# Side-chain substitutions in a minibinder against ribonuclease VapC

The target is the bacterial ribonuclease VapC.

Target sequence: MAVLIDTSILIAYERGQLDIATHVVGREAEGFSLSVISASELLHGVQRAADAAIQARRLAFVEAILARFPVLEIDLEVTRTHAILWSNLAQRGEMIGVHDSWIAATCIAHGLTLVTANIREFDRVPGLQLENWSRP

Starting binder sequence: MKKKKLKKKKKRKKLLKKIDKVAKKFEKLIESGDPSAEEVSKFQKAFLKIAREADDDPEVAALAFENSFEFLFGR

Here is the predicted structure of the unmutated complex.
């Protein structure tokens, strides 16, 4: 089963706040990927670093991620999926953040499970499979 | 100036040796069987510690992170 890893998980891992080995061992044959939205968030995080030492370490981390994982783009199929998803959430008064809606649409369009620490937000999205790795 | 550059060169060499040593130990663990999550976690923490120690050398930090991801998620 292929998964898409959210920015929140990767940041927590880099900070030593999350031990992801318990969730990944034995699953090495599964495909792991990122949304282009998550790649953008990580790269913006490098630019916003408080000082040069933090920036350099954050860049090293982000470049290692981008070298290791495929980055899924927003194509027309994801766009069609997003239009349906966004309209459904709007009609129900259950809107989520714009970036999160594109991440969700990417997962749904590609049949991927989303790995995130932000279960509350994504639970609103029908048809989205979730895993929460923020637990020990 | 020359002294400072030599110190950084020695630190880089030491950290690269640490990365290689940790990676080789991890490879042997994988070859001997299916490592537990606890065993994998110890090696991941070792790579993260090296990456933090190399905060003045982003190339070394990057290599430590790359090794961590390669062993954690596979090639």
């Amino acid at each position: 089963m292929a998964v898409l890893i959210d920015t929140s998980i990767l940041i927590a891992y880099e900070r030593g706040q999350l031990d992801i080995a318990t969730h990944v061992v034995g699953r090495e044959a599964e495909g792991f990927s990122l949304s282009v939205i998550s790649a953008s968030e990580l790269l913006h995080g490098v630019q916003r670093a408080a000082d040069a030492a933090i920036q350099a370490r954050r860049l090293a981390f982000v470049e290692a991620i981008l070298a290791r994982f495929p980055v899924l783009e927003i194509d027309l199929e994801v766009t069609r999926t997003h239009a349906i998803l966004w309209s459904n959430l709007a009609q129900r008064g259950e809107m989520i953040g714009v970036h999160d809606s594109w991440i969700a649409a990417t997962c749904i369009a590609h049949g991927l499970t989303l790995v995130t620490a932000n279960i509350r937000e994504f639970d609103r999205v029908p048809g989205l499979q979730l895993e929460n790795w923020s637990r020990p | 100036m020359k002294k400072k550059k030599l110190k950084k060169k020695k630190k880089r060499k030491k950290l690269l040796k640490k990365i290689d040593k940790v990676a080789k130990k991890f490879e042997k663990l994988i070859e001997s069987g299916d490592p537990s999550a606890e065993e994998v976690s110890k090696f991941q923490k070792a790579f993260l510690k090296i990456a933090r120690e190399a905060d003045d050398d982003p190339e070394v930090a990057a290599l430590a992170f790359e090794n961590s991801f390669e062993f954690l998620f596979g090639r």

All structures and outcomes described here are computational predictions, and no affinity has been measured.

## 1. F65Y+S68Q

The F65Y+S68Q candidate should bind about as well as the incumbent, the best design so far and here the starting sequence. In the binder's third helix, Y65 keeps the phenylalanine's packing against target A60 and F61 but loses E14 and R57. Q68 preserves the serine's hydrogen bond to target Y13 and also packs against it. Gains and losses may cancel, and neither substitution is kept.

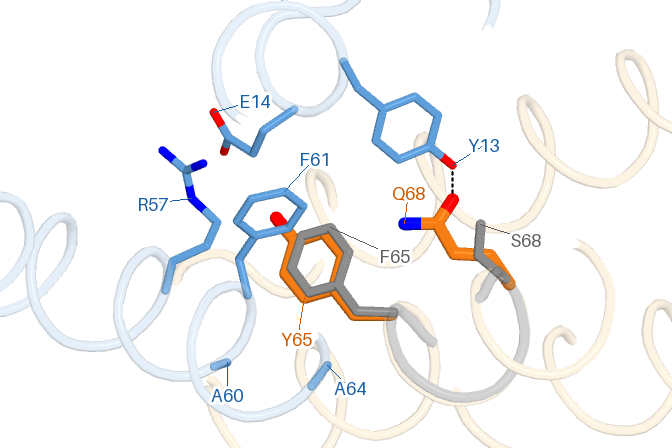
F65Y+S68Q near target Y13, E14, R57, A60 and F61, with old side chains in gray, new ones in orange and target residues in blue. The close-ups each come from a single predicted structure, whose polar contacts are dashed; some don't hold up in repeat predictions, and the text doesn't count them.

## 2. L48A+F69L

For the binder carrying L48A+F69L, predicted association is on par with the incumbent, which stays. Alanine at 48, in the second helix, gives up contact with target Y13. Leucine at 69, in the third, loses target F61 but retains the rest of the ring's partners, including A64 and I65. New hydrogen bonds from binder Q44 to the target backbone may offset these losses.

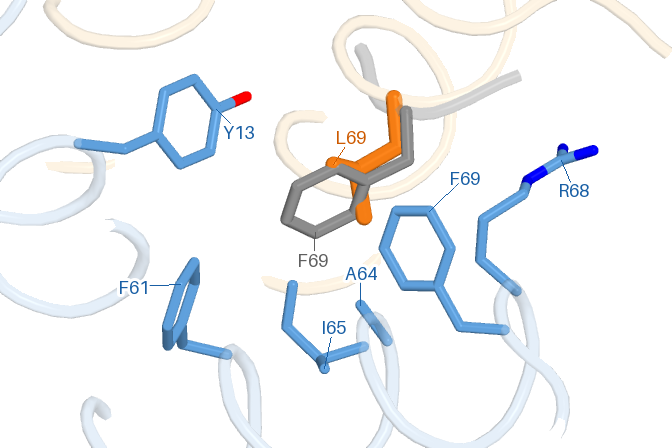
F69L beside target Y13, F61, A64, I65, R68 and F69.

## 3. F69Q+L72M

Between the incumbent and F69Q+L72M, the better predicted binder is the incumbent. The candidate has no reliable pose. Binder F69 and L72 cover largely nonpolar target surface, the latter at I20, A21 and V24. A polar amide at 69 plausibly suits this surface poorly, although the methionine may share responsibility.

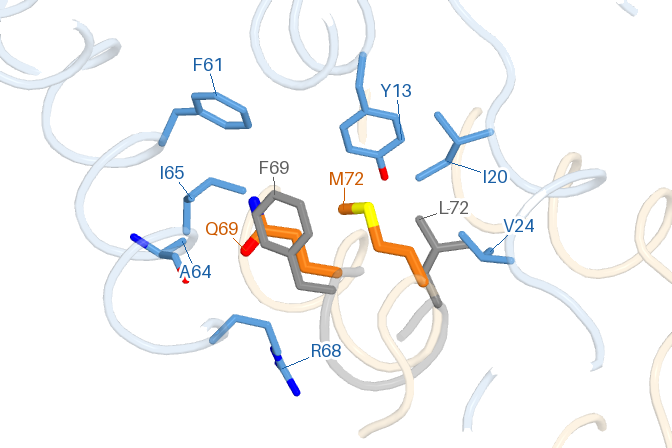
F69Q+L72M with target Y13, I20, V24, F61, A64 and I65.

## 4. P35F+E66F

The P35F+E66F candidate should bind about as tightly as the incumbent, which is retained. Binder F35, in a loop, packs against target V25, which the proline only grazes, while F66 shifts from target A64 to R68. Binder E70 gains a salt bridge to R68, but packing on target A60 and A21 diminishes. The added rings appear to redistribute contact without net benefit.

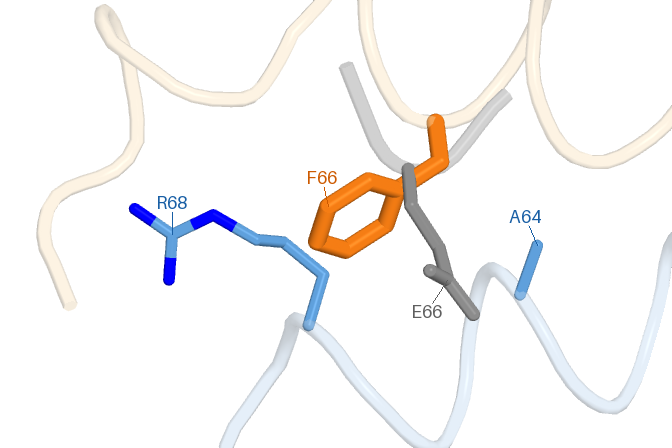
E66F beside target A64 and R68.

## 5. S41Y+D55E

With S41Y+D55E, predicted association is disfavored relative to the incumbent, and the pair is discarded. In the incumbent, binder S41 hydrogen-bonds to target D19, and loop residue D55 forms a salt bridge with target R57. Glutamate preserves the charge, making the bulky tyrosine the likelier cause, but the candidate's pose is too uncertain to confirm this.

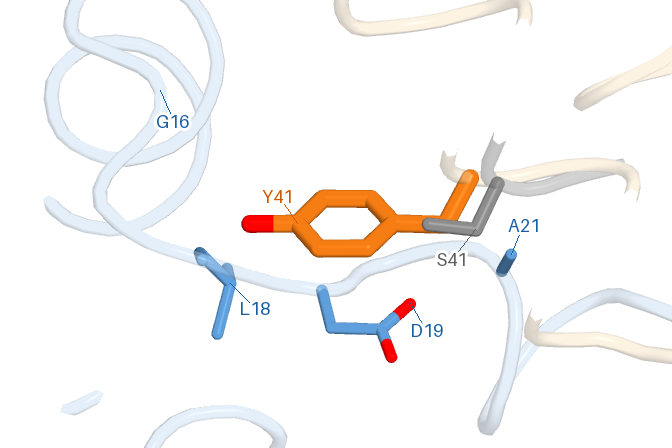
S41Y near target G16, L18, D19 and A21.

## 6. Q44T+R52K

Of the incumbent and Q44T+R52K, the better predicted binder is the candidate, which becomes the new incumbent. Both positions lie in the binder's second helix. T44 loses the glutamine's hydrogen bond to target Y13, and K52, like the arginine before it, only brushes the region around target E14. These contacts do not explain the gain.

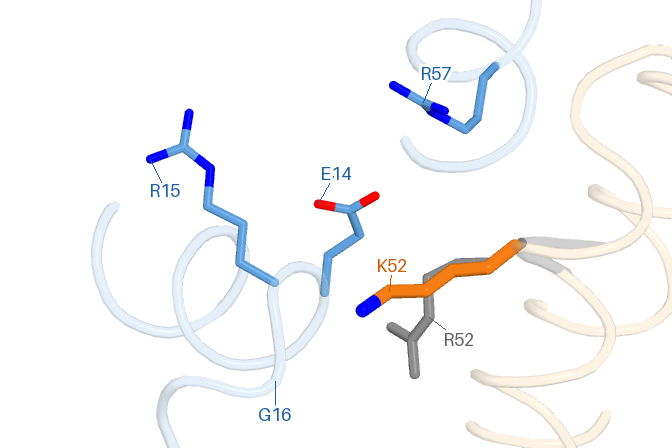
R52K near target E14, R15, G16 and R57.

## 7. L48A+K52N

The L48A+K52N candidate should bind less tightly than the incumbent and is dropped. Binder N52 gains a hydrogen bond to target R57, but A48 leaves target Y13, and binder F65 loses target E14. Because L48A is tolerated in candidate 2, its cost may depend on context, such as the presence of Q44. Removing a positive charge near E14 could also contribute.

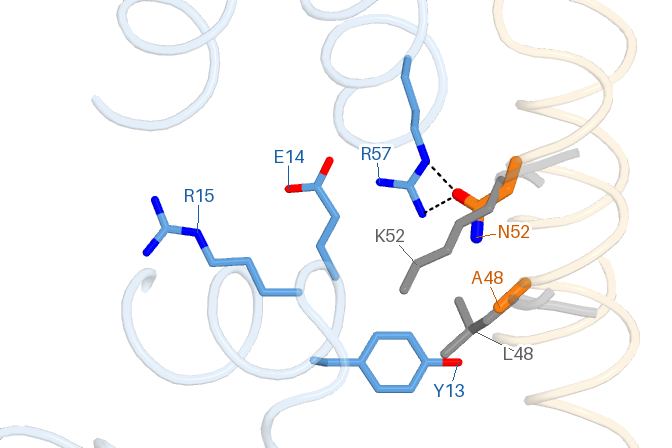
L48A+K52N with target Y13, E14, R15 and R57.

## 8. A62L

For the binder carrying A62L, predicted association is favored over the incumbent, and the substitution is carried forward. Alanine at this third-helix position touches only target A60, whereas leucine extends to E63 and A64. The target's small alanines probably leave room for a larger nonpolar side chain to bury more of the helix surface.

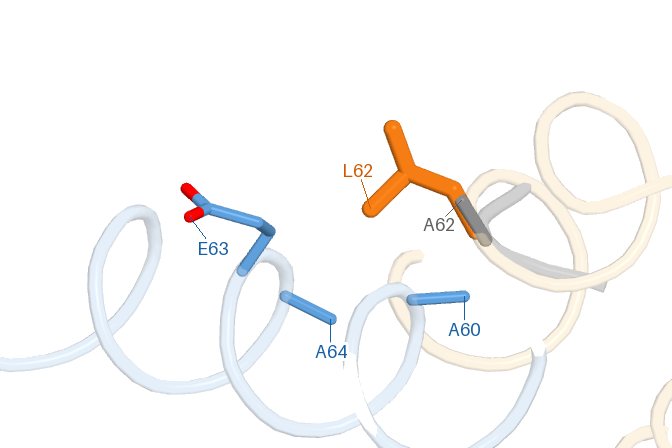
A62L against target A60, E63 and A64.

## 9. L72E

Comparing the incumbent with L72E, the better predicted binder is the incumbent by a wide margin. Binder L72 rests among target Y13, I20, A21 and V24, and the candidate yields no dependable pose. A carboxylate here would likely shed water without finding a compensating charge.

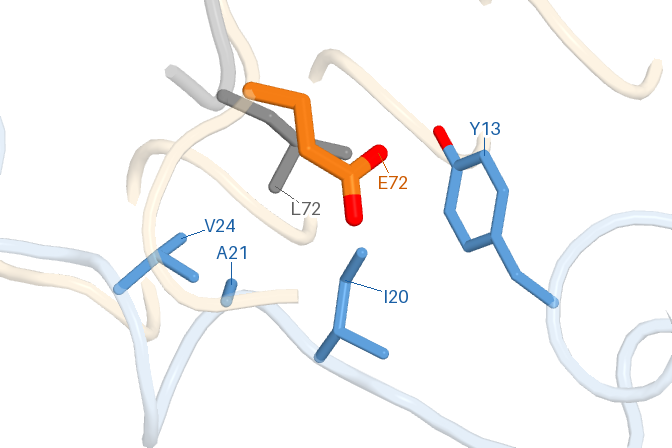
L72E laid onto the earlier design's pose, with target Y13, I20, A21 and V24.

## 10. K45L

The K45L candidate should bind less tightly than the incumbent, so lysine stays. Binder K45, in the second helix, forms a salt bridge with target D19, while leucine makes no persistent target contact. Losing this charge pair probably accounts for the decline.

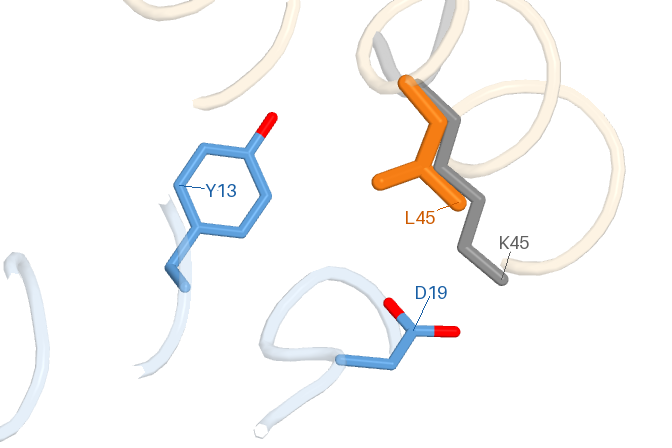
K45L near target Y13 and D19.

## 11. F65R+F69L

With F65R+F69L, predicted association is disfavored, and the incumbent stands. Binder R65 gains a salt bridge to target E14 but loses A60, and L69 relinquishes target Y13, F61 and F69. The new charge pair apparently cannot offset the removal of both aromatic rings, though their separate costs are unresolved.

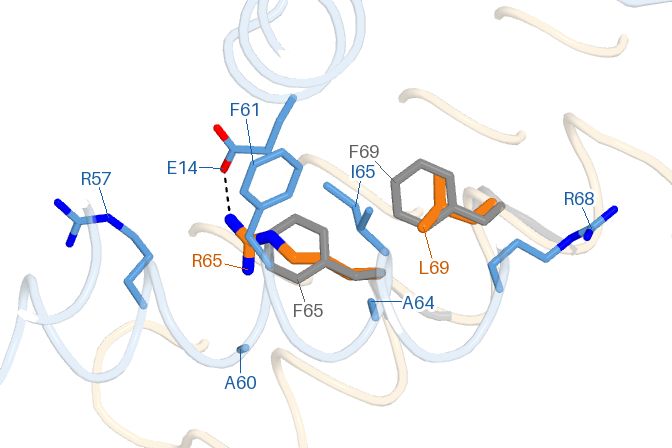
F65R+F69L with target E14, R57, A60, F61, A64 and I65.

## 12. A37I+S41R

Of the incumbent and A37I+S41R, the incumbent is predicted to bind far better. In the second helix, I37 adds target A21 to the alanine's contacts with T22 and V25, and R41 replaces the serine's hydrogen bond to target D19 with a salt bridge. However, binder K45 loses its own bridge to D19, and binder V40 loses A21. The larger side chains seem to displace useful neighboring interactions.

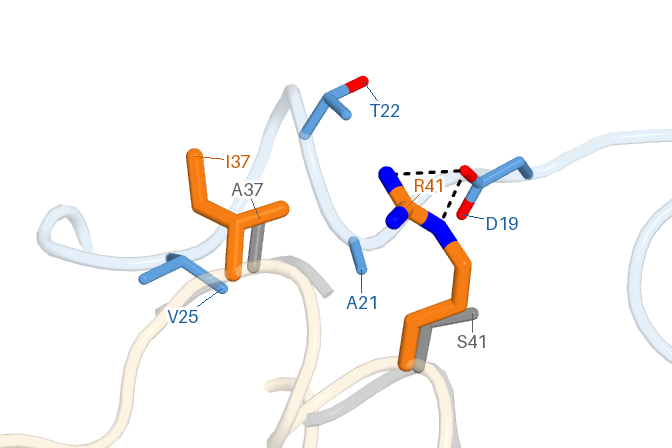
A37I+S41R with target D19, A21, T22 and V25.

## 13. S41L+L48Y

The S41L+L48Y candidate should bind much less tightly than the incumbent and is set aside. Leucine cannot reproduce the serine's hydrogen bond to target D19, and tyrosine at 48 may crowd target Y13, although no trustworthy pose shows either effect. Every enlargement of position 41 has fared poorly, but always alongside another substitution.

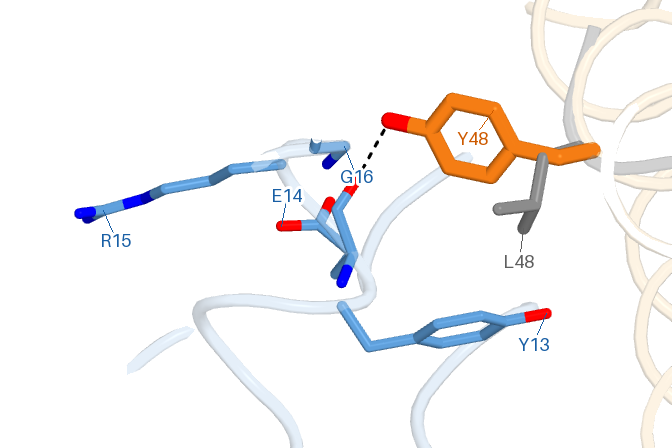
L48Y near target Y13, E14, R15 and G16.

## 14. A61G+L72F

For A61G+L72F, predicted association is strongly disfavored relative to the incumbent, which remains. The candidate cannot be placed with confidence. Binder A61 hardly contacts target A60, but glycine could destabilize the third helix. Phenylalanine may also be too large for the space that L72 occupies beside target I20 and V24.

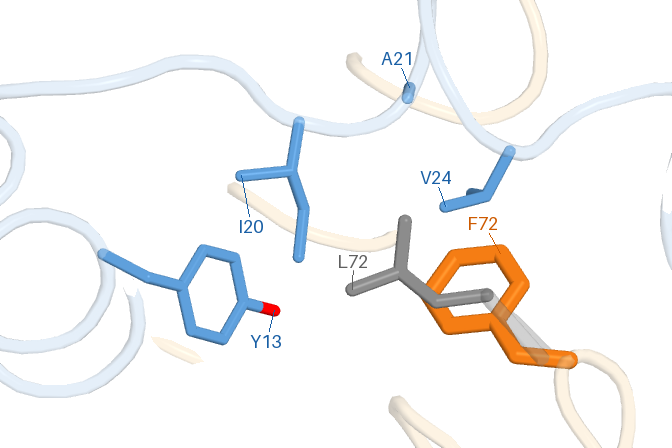
L72F laid onto the earlier design's pose, with target Y13, I20, A21 and V24.

## 15. F69W+F73Y

Between the incumbent and F69W+F73Y, the incumbent is by far the better predicted binder. Binder F73 sits among target I5, I20, V24, F32 and F69, a hydrophobic pocket where a hydroxyl might go unsatisfied. Tryptophan at binder position 69 could also overfill its site around target I65. With the pose unresolved, either or both may be responsible.

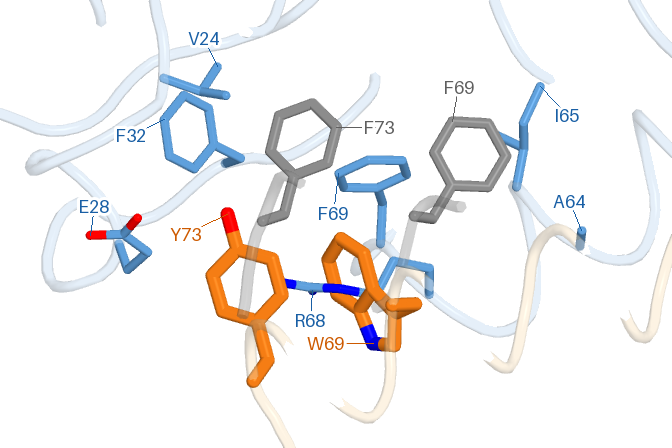
F69W+F73Y laid onto the earlier design's pose, with target V24, F32, A64, I65, R68 and F69.

## 16. P58M+F69L

The P58M+F69L candidate should bind more tightly than the incumbent and replaces it. Early in the third helix, M58 packs against target L59 and A60, whereas proline touches A56. Binder L69 keeps only target A64 and I65, while binder D56 gains target A53 and K45 adds packing on D19. Since the other candidates containing F69L show no improvement, methionine is a plausible source of the gain, but it is never tested alone.

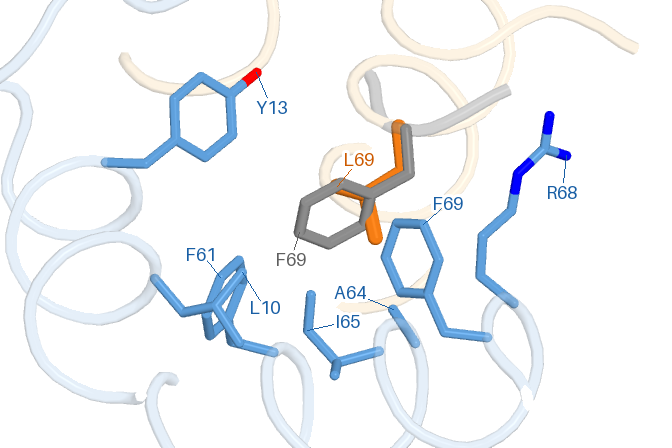
F69L beside target Y13, F61, A64, I65, R68 and F69.

## What the predictions favor against VapC

The best design carries Q44T+R52K+P58M+A62L+F69L. It has a confidently modelled interface and is predicted to bind far better than the starting design.

Final binder sequence: MKKKKLKKKKKRKKLLKKIDKVAKKFEKLIESGDPSAEEVSKFTKAFLKIAKEADDDMEVALLAFENSLEFLFGR

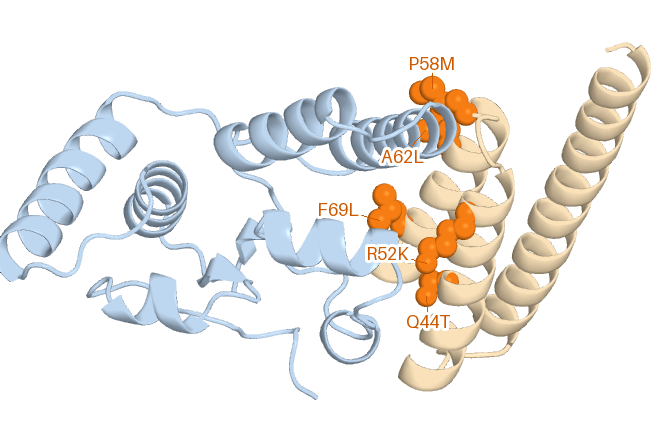
The final complex, with the target in pale blue, the binder in pale orange and side chains that differ from the start as orange spheres.

The predictions favor a largely nonpolar face on the binder's third helix. Methionine at 58 and leucine at 62 cover the target helix from L59 to A64, an aromatic residue at 65 lies against target A60 and F61, and leucine or phenylalanine at 69 meets A64 and I65. Binder L72 and F73 occupy the hydrophobic surface around target I20 and V24, and the backbone of binder G74 hydrogen-bonds to target R68.

On the second helix, the favored arrangement places binder A37 and V40 against target A21 and V25, and L48 against Y13. A small hydrogen-bonding serine at 41 and a positively charged lysine at 45 together engage target D19.

The clearest changes to avoid, each tested alone, are a negative charge at 72 and loss of the lysine at 45. Paired substitutions also argue, less directly, against added bulk at 41, glycine at 61, arginine at 65, glutamine at 69, and larger side chains than the starting ones at 69, 72 and 73.